Q: The target is a SUKH-3 domain containing protein from Bacteroidota, possibly just one domain of it, with this sequence: MNTLSGGTQSLLTNAGWYPGRTIFTIGYRFALWKDGYPWFSVVEEFLREFGSLRVTLPKHGQTDTFHFNVAEAVDDVDASWVQENYAERIGTNKLCVIGQAHNDYLLLFMSDAGKVYGGYDDYLCFIADSGVEAIEALCQNSPVQEIPERE

The starting design is a 92-residue minibinder: NEEVLRLMEEVLAKIENGESLDVVVPLLFKLYDYFEDKGDTKTLREMVEKLRDSGAEEFEDLIKLLEKDLEDVESDDRRSRRRRRRRRRRRR

Structure prediction before any mutation:
Amino acid sequence: MNTLSGGTQSLLTNAGWYPGRTIFTIGYRFALWKDGYPWFSVVEEFLREFGSLRVTLPKHGQTDTFHFNVAEAVDDVDASWVQENYAERIGTNKLCVIGQAHNDYLLLFMSDAGKVYGGYDDYLCFIADSGVEAIEALCQNSPVQEIPERE
Amino acid sequence: NEEVLRLMEEVLAKIENGESLDVVVPLLFKLYDYFEDKGDTKTLREMVEKLRDSGAEEFEDLIKLLEKDLEDVESDDRRSRRRRRRRRRRRR
């Protein structure tokens, strides 16, 4: 599926993406499994195309990045903490970490429905309904919807 | 013990025969976790060597991760079940 804008496609191409890109994901599956994350088919499909890419965006004379190197992302937070704090707050069954954004400050997660969220510490936001839409949102610096703590 | 060894042989045979990763991966991960929990680094190394000897390029990234994990197990505490994540819980 290719619903990406031309600008987003250019940024992805500069990072090493191409239409039909497929990489092996078993290493990511192991890293996630060892840390306690579930393996969803939507995560596999997403990482098969976008895994390991690091996208650089110009931003007011600086750079901003996001990436889908799952082995790096798993090191930054416990899976059990993610489920107990983020997944519980969203009301979803479980989340899987898929990468990081904003120069590694924001962790990116995907649900089994393919929805993408961003989190750091107590902050949590909904980014998009799918991985592809999340890439578009990150590349366009689209507004996100903050998810407040549940009462 | 006899059941775990039999499962190990079965998984390794499936890998050599090129069977679907959907069947092999769950078995491989469970066997790895079992021997890691026991601190049996010799068996873990044998598993990694078998994957390497298969020559399958799809395992190359996995082999690298397993080798790094094995080094951590050997240097930190071989009886440790798993390394903890404690890097960036509350940063920035």

How does it sit on the target?

A: Every structure and outcome here comes from computation, with nothing measured in an experiment. Binder helices 2 and 4 lie against a helical stretch of the target. From helix 2, Val25, Phe29, Tyr32 and Asp33 cover target Ile26, Arg29, Phe30 and Trp33. From helix 4, Glu57 and Glu58 rest on target Phe24, while Phe59, Leu62, Leu65 and Leu66 cover target Ile26, Gly27 and Phe30.

Binder Glu36 and Asp69 form salt bridges with target Lys34. In the binder's arginine-rich tail, Arg85 pairs with target Asp35 and Asp75, and Arg89 with target Asp78.

Q: With that design as the parent, what does F29H do in the first trial?

A: It is predicted to weaken binding greatly. Binder Phe29 packs against target Arg29, Phe30 and Trp33, whereas the histidine variant has no reliable pose. Histidine keeps a flat ring, but a smaller, more polar one that probably suits this largely aromatic surface poorly.

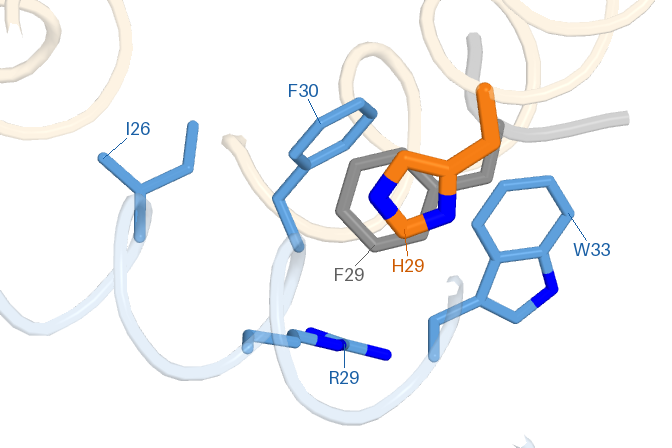
F29H beside target Ile26, Arg29, Phe30 and Trp33, with the old side chain gray, the new one orange and the target's residues blue. These views use one predicted model apiece and draw its polar contacts as dashes; some don't hold up in repeat predictions, and the text doesn't count them.

Q: What about F29L, which keeps the position nonpolar?

A: A large loss of binding is predicted here too, and the binder cannot be placed with confidence. Leucine is hydrophobic but lacks the broad face that phenylalanine offers target Phe30 and Trp33, so hydrophobicity alone seems insufficient.

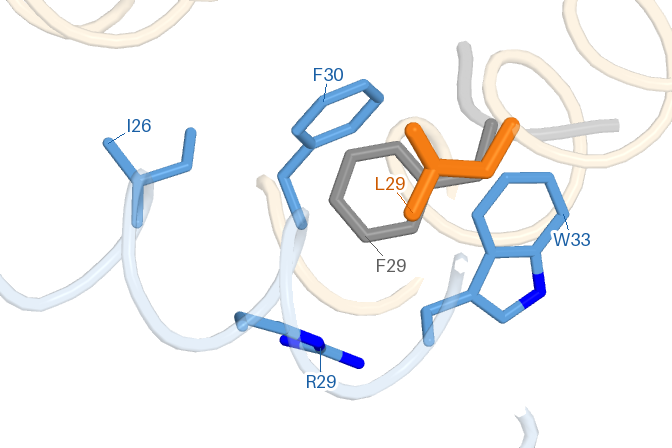
F29L with target Ile26, Arg29, Phe30 and Trp33.

Q: And the more flexible side chain of F29M?

A: This is also predicted to weaken binding sharply, leaving no trustworthy pose. Methionine often packs well against aromatic rings, but its slender chain apparently cannot replace a rigid ring spanning target Arg29, Phe30 and Trp33.

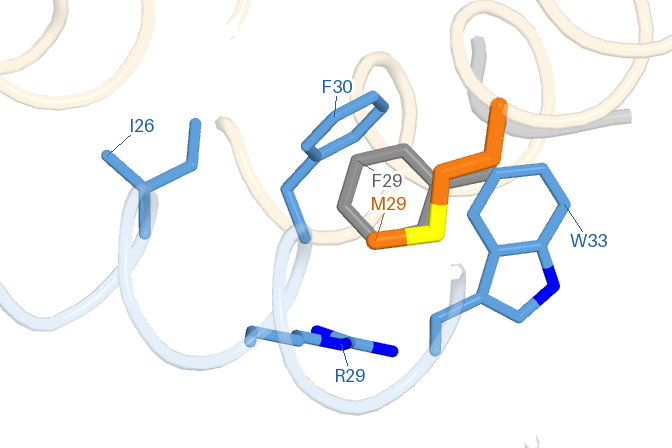
F29M near target Ile26, Arg29, Phe30 and Trp33.

Q: How does F29I fare?

A: Predicted binding is again much weaker, and the placement is uncertain. Isoleucine branches next to the backbone and has less reach than phenylalanine, so it probably leaves part of the same target patch uncovered. The parent keeps Phe29.

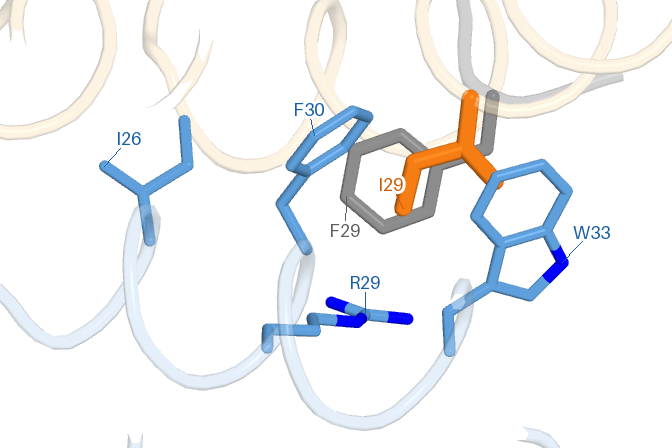
F29I alongside target Ile26, Arg29, Phe30 and Trp33.

Q: Over on helix 4, what happens with L62Y?

A: The mutation is predicted to weaken binding severely. Binder Leu62 sits against target Ile26 and Phe30, and with tyrosine no dependable pose emerges. A longer ring with a polar tip may be hard to fit between the two surfaces.

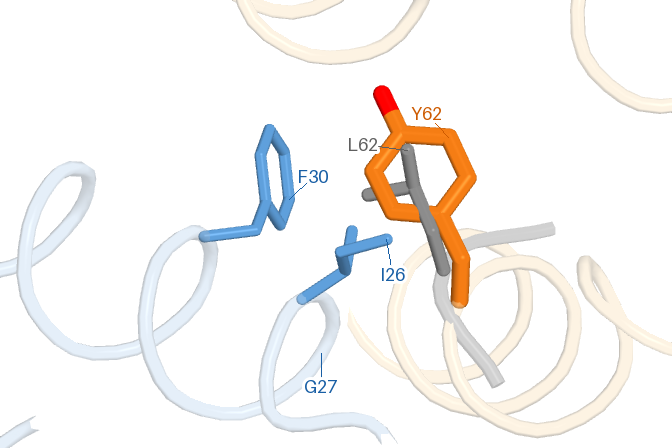
L62Y with target Ile26, Gly27 and Phe30.

Q: What does R92K do at the end of the binder's tail?

A: It leaves predicted binding about the same. Arg92 has no lasting contact with the target, while the lysine forms a salt bridge with target Asp121. An exposed ion pair on a presumably mobile tail may be worth little, and the mutation is not kept.

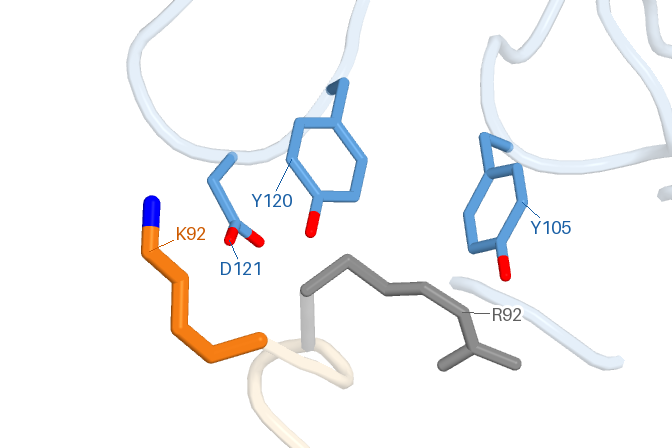
R92K near target Tyr105, Tyr120 and Asp121.

Q: What is the effect of E36V on helix 2?

A: It is predicted to weaken binding by a wide margin. Binder Glu36 forms a salt bridge with target Lys34, which a short, uncharged valine cannot make, and the variant finds no convincing pose. The lost charge pairing is a likely cause, though valine is also less favorable in a helix.

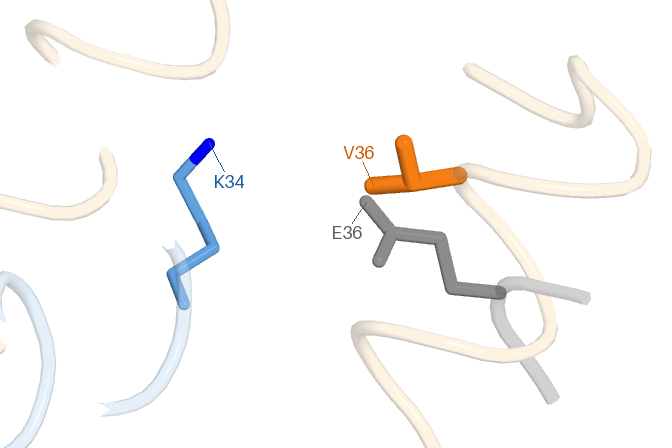
E36V beside target Lys34.

Q: Back at binder position 62, how about L62V?

A: Much weaker binding is predicted, again without a reliable pose. Valine is probably too short to reach target Ile26 and Phe30 as leucine does. Taken with the tyrosine result, this suggests a site that is particular about size and shape.

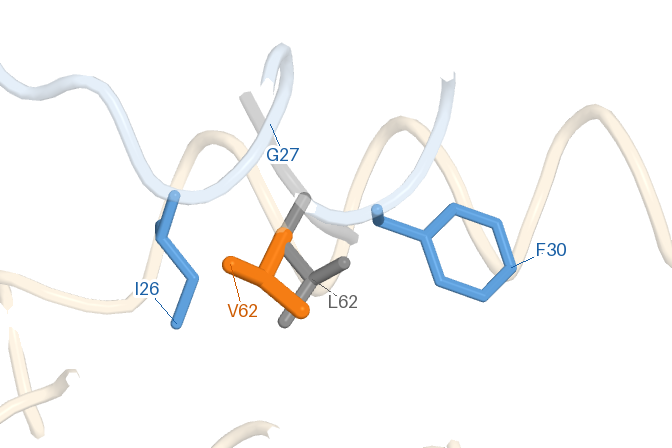
L62V laid onto the parent's pose, with target Ile26, Gly27 and Phe30.

Q: F29Y keeps the ring and adds a hydroxyl. What follows?

A: Even this is predicted to weaken binding greatly, and the binder's position becomes uncertain. The hydroxyl may crowd target Arg29, Phe30 or Trp33, or be buried without a partner. All the replacements tried here point to a need for both the shape and the nonpolar character of phenylalanine.

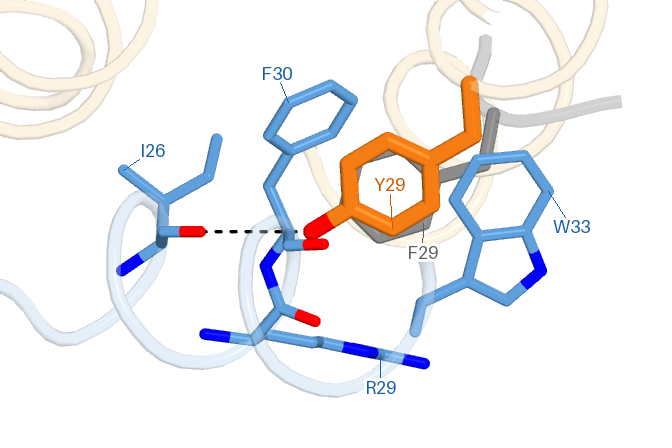
F29Y with target Ile26, Arg29, Phe30 and Trp33.

Q: What about V25F, one helical turn away?

A: It is predicted to weaken binding, though less drastically. Binder Val25 packs on target Ile26 and Arg29, and the phenylalanine variant has no well-defined pose. The space that holds a compact valine may be too tight for a ring.

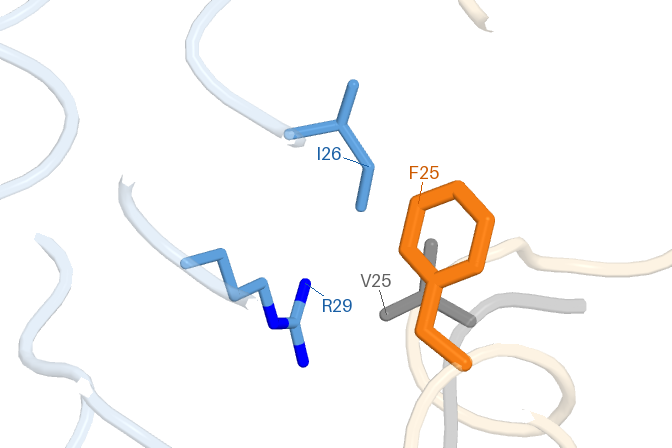
V25F next to target Ile26 and Arg29.

Q: What does E57L do on helix 4?

A: This mutation is predicted to strengthen binding, and it becomes the parent. Binder Glu57 rests on target Phe24, yet the leucine makes no steady target contact. Instead the pose shifts. Binder Tyr32 moves from target Phe30 to Trp33, binder Asp33 gains a hydrogen bond to that tryptophan, and binder Asp69 packs on target Phe30. Meanwhile binder Val25 leaves target Ile26, and binder Phe29 leaves target Arg29.

The gain may come from this reseating, but the contacts do not show why leucine brings it about.

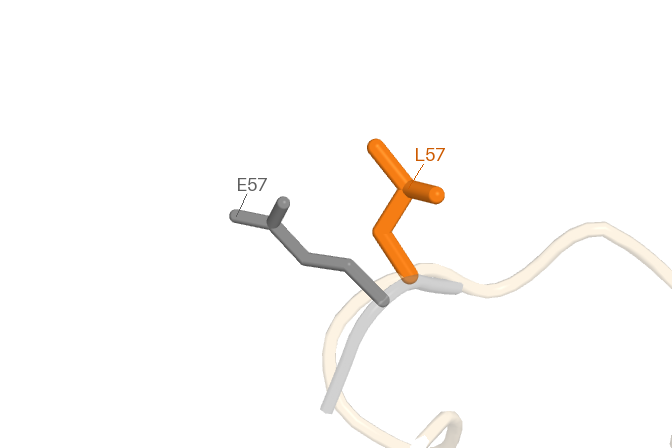
E57L with the old binder laid onto the new pose, and no target residue close enough to be drawn.

Q: On the parent carrying E57L, how does R85K fare?

A: Predicted binding hardly changes, so the arginine stays. Binder Arg85 forms salt bridges with target Asp35 and Asp75, whereas lysine only grazes target Asp75, Val77 and Asp78. Those bridges seem to add little, although this trial does preserve the positive charge.

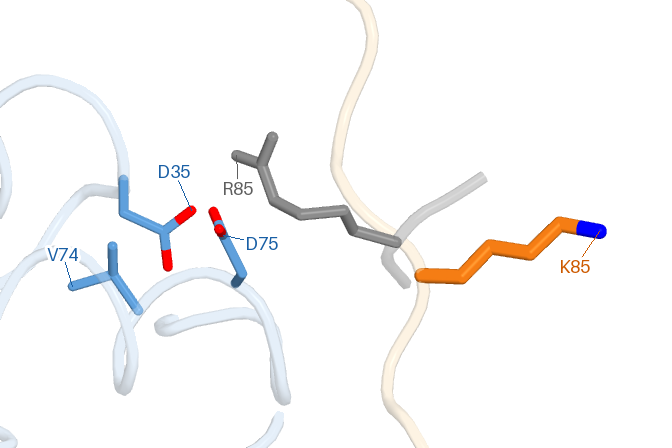
R85K near target Asp35, Val74 and Asp75.

Q: And a polar residue on helix 4, L62N?

A: That is predicted to weaken binding heavily. In this parent, binder Leu62 packs on target Ile26, and asparagine leaves the complex without a credible pose. Its shorter, polar side chain is probably a poor partner for isoleucine, which fits a preference for leucine's size and hydrophobicity.

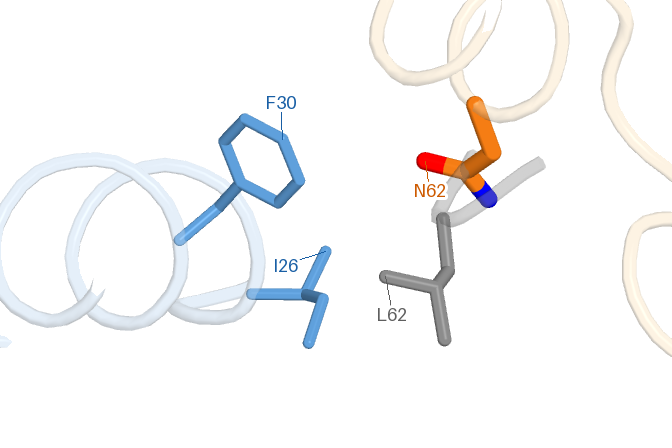
L62N laid onto the parent's pose, with target Ile26 and Phe30.

Q: What comes of R81Y in the tail?

A: No real change in binding is predicted, and the parent stays as it is. Neither the arginine nor the tyrosine keeps in contact with the target, so the new ring apparently has nothing to pack against.

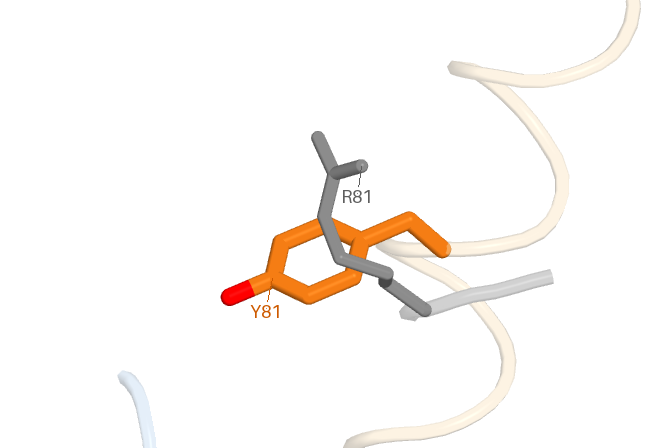
R81Y, with no target residue near enough to be drawn.

Q: D69N swaps an acid for its amide. What does that do?

A: It is predicted to weaken binding greatly. Binder Asp69 packs on target Phe30 and Lys34 and forms a salt bridge with the lysine, which asparagine only brushes. The pose shifts, and binder Tyr32 and Asp33 lose their packing and hydrogen bond, respectively, with target Trp33.

Binder Phe29 regains target Arg29, binder Tyr32 returns to target Phe30, and binder Asp33 pairs with target Lys34, but these do not compensate. Since asparagine is nearly the size of aspartate, the charge at position 69 is probably what matters.

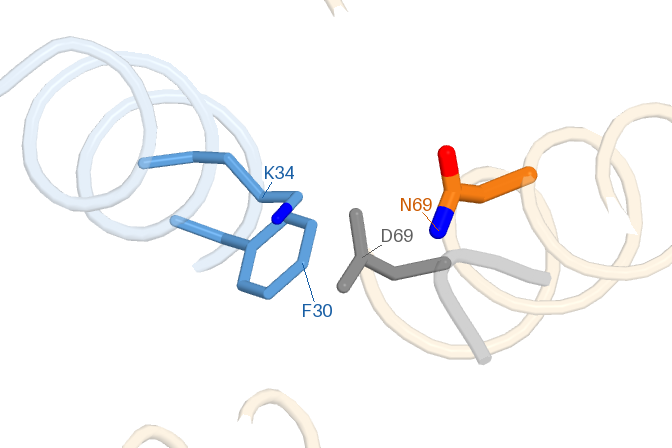
D69N with target Phe30 and Lys34.

Q: What happens with L66A, also on helix 4?

A: Binding is predicted to strengthen, and the mutation joins E57L in the parent. Binder Leu66 touches target Phe30 and Trp33, while alanine keeps only Phe30. As the pose shifts, binder Leu21 reaches target Ile26, binder Phe29 regains target Arg29, and binder Tyr32 regains target Phe30. Binder Asp22 also moves away from the like charge of target Glu44.

In exchange, binder Asp33 loses its hydrogen bond to target Trp33, and binder Asp69 no longer packs on target Phe30. The smaller side chain may let the helices settle more favorably around that phenylalanine.

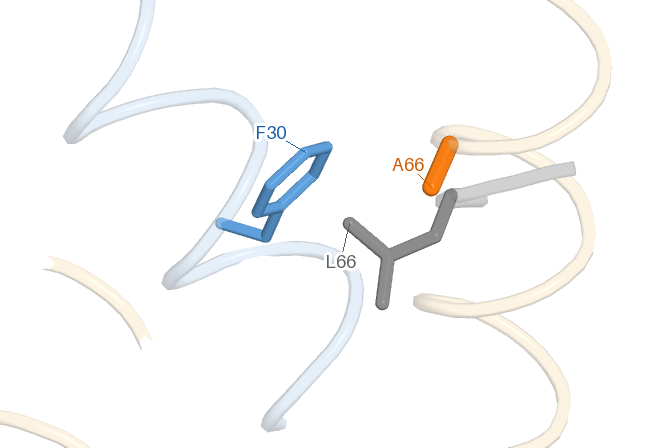
L66A beside target Phe30, with the old binder laid onto the new pose.

Q: With both mutations in place, what does R89L do?

A: It makes little difference to predicted binding and is not carried forward. Binder Arg89 now lies against target Leu107, Tyr120 and Asp121, and leucine only skims the last two. Once more, a tail contact appears dispensable.

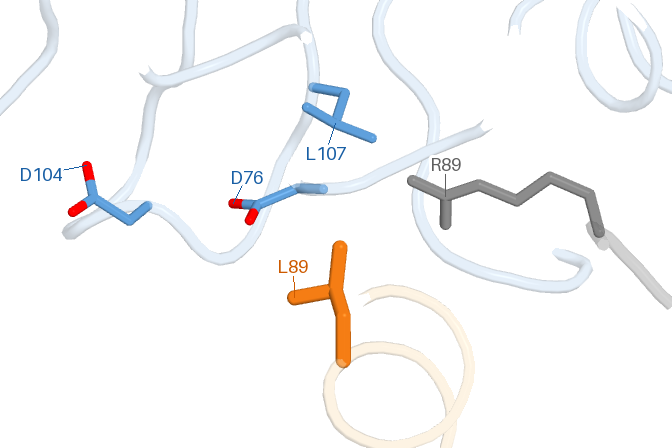
R89L near target Asp76, Asp104 and Leu107, with the old binder laid onto the new pose.

Q: How about E58Y on helix 4?

A: It is predicted to weaken binding, so the parent keeps Glu58. The glutamate packs on target Phe24 and Ile26, but tyrosine retains only Phe24, and binder Asp22 again comes close to target Glu44. The lost packing and the charge repulsion could both contribute.

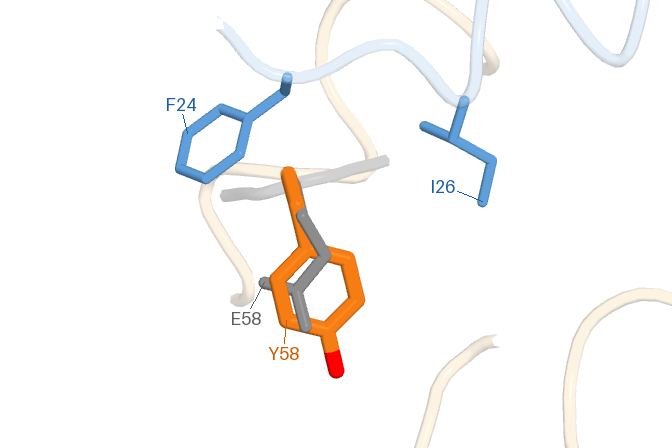
E58Y with target Phe24 and Ile26.

Q: Which design is best overall?

A: The one carrying E57L/L66A, which has a confidently modelled interface and is predicted to bind far more strongly than the start. Its sequence is: NEEVLRLMEEVLAKIENGESLDVVVPLLFKLYDYFEDKGDTKTLREMVEKLRDSGALEFEDLIKLAEKDLEDVESDDRRSRRRRRRRRRRRR

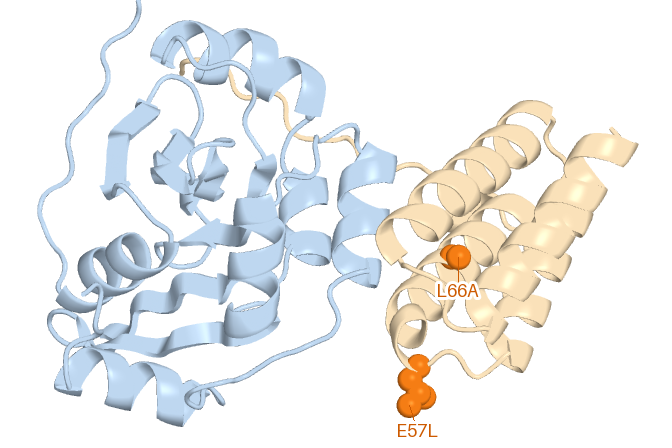
The whole final complex, with the target pale blue, the binder pale orange and the side chains that differ from the start as orange spheres.

Q: What does this target want from a binder?

A: The predictions favor a close fit over target Ile26, Arg29, Phe30 and Trp33, with acidic side chains beside target Lys34. On the binder, that means phenylalanine at 29, leucine at 62, a compact valine at 25, and Glu36 and Asp69 for the salt bridges. Binder Leu21, Tyr32, Asp33, Phe59 and Leu65 complete the modelled surface, though no trial tests them.

They also favor alanine over leucine at binder position 66 and leucine over glutamate at 57, both apparently through how the whole binder seats. Glutamate does better than tyrosine at 58.

The changes to avoid are replacing binder Phe29 or Leu62, even with close relatives, adding a ring at 25 or 58, and removing the acid at 36 or 69. Single mutations in the tail barely move predicted binding, so the interface appears to rest on the two helices.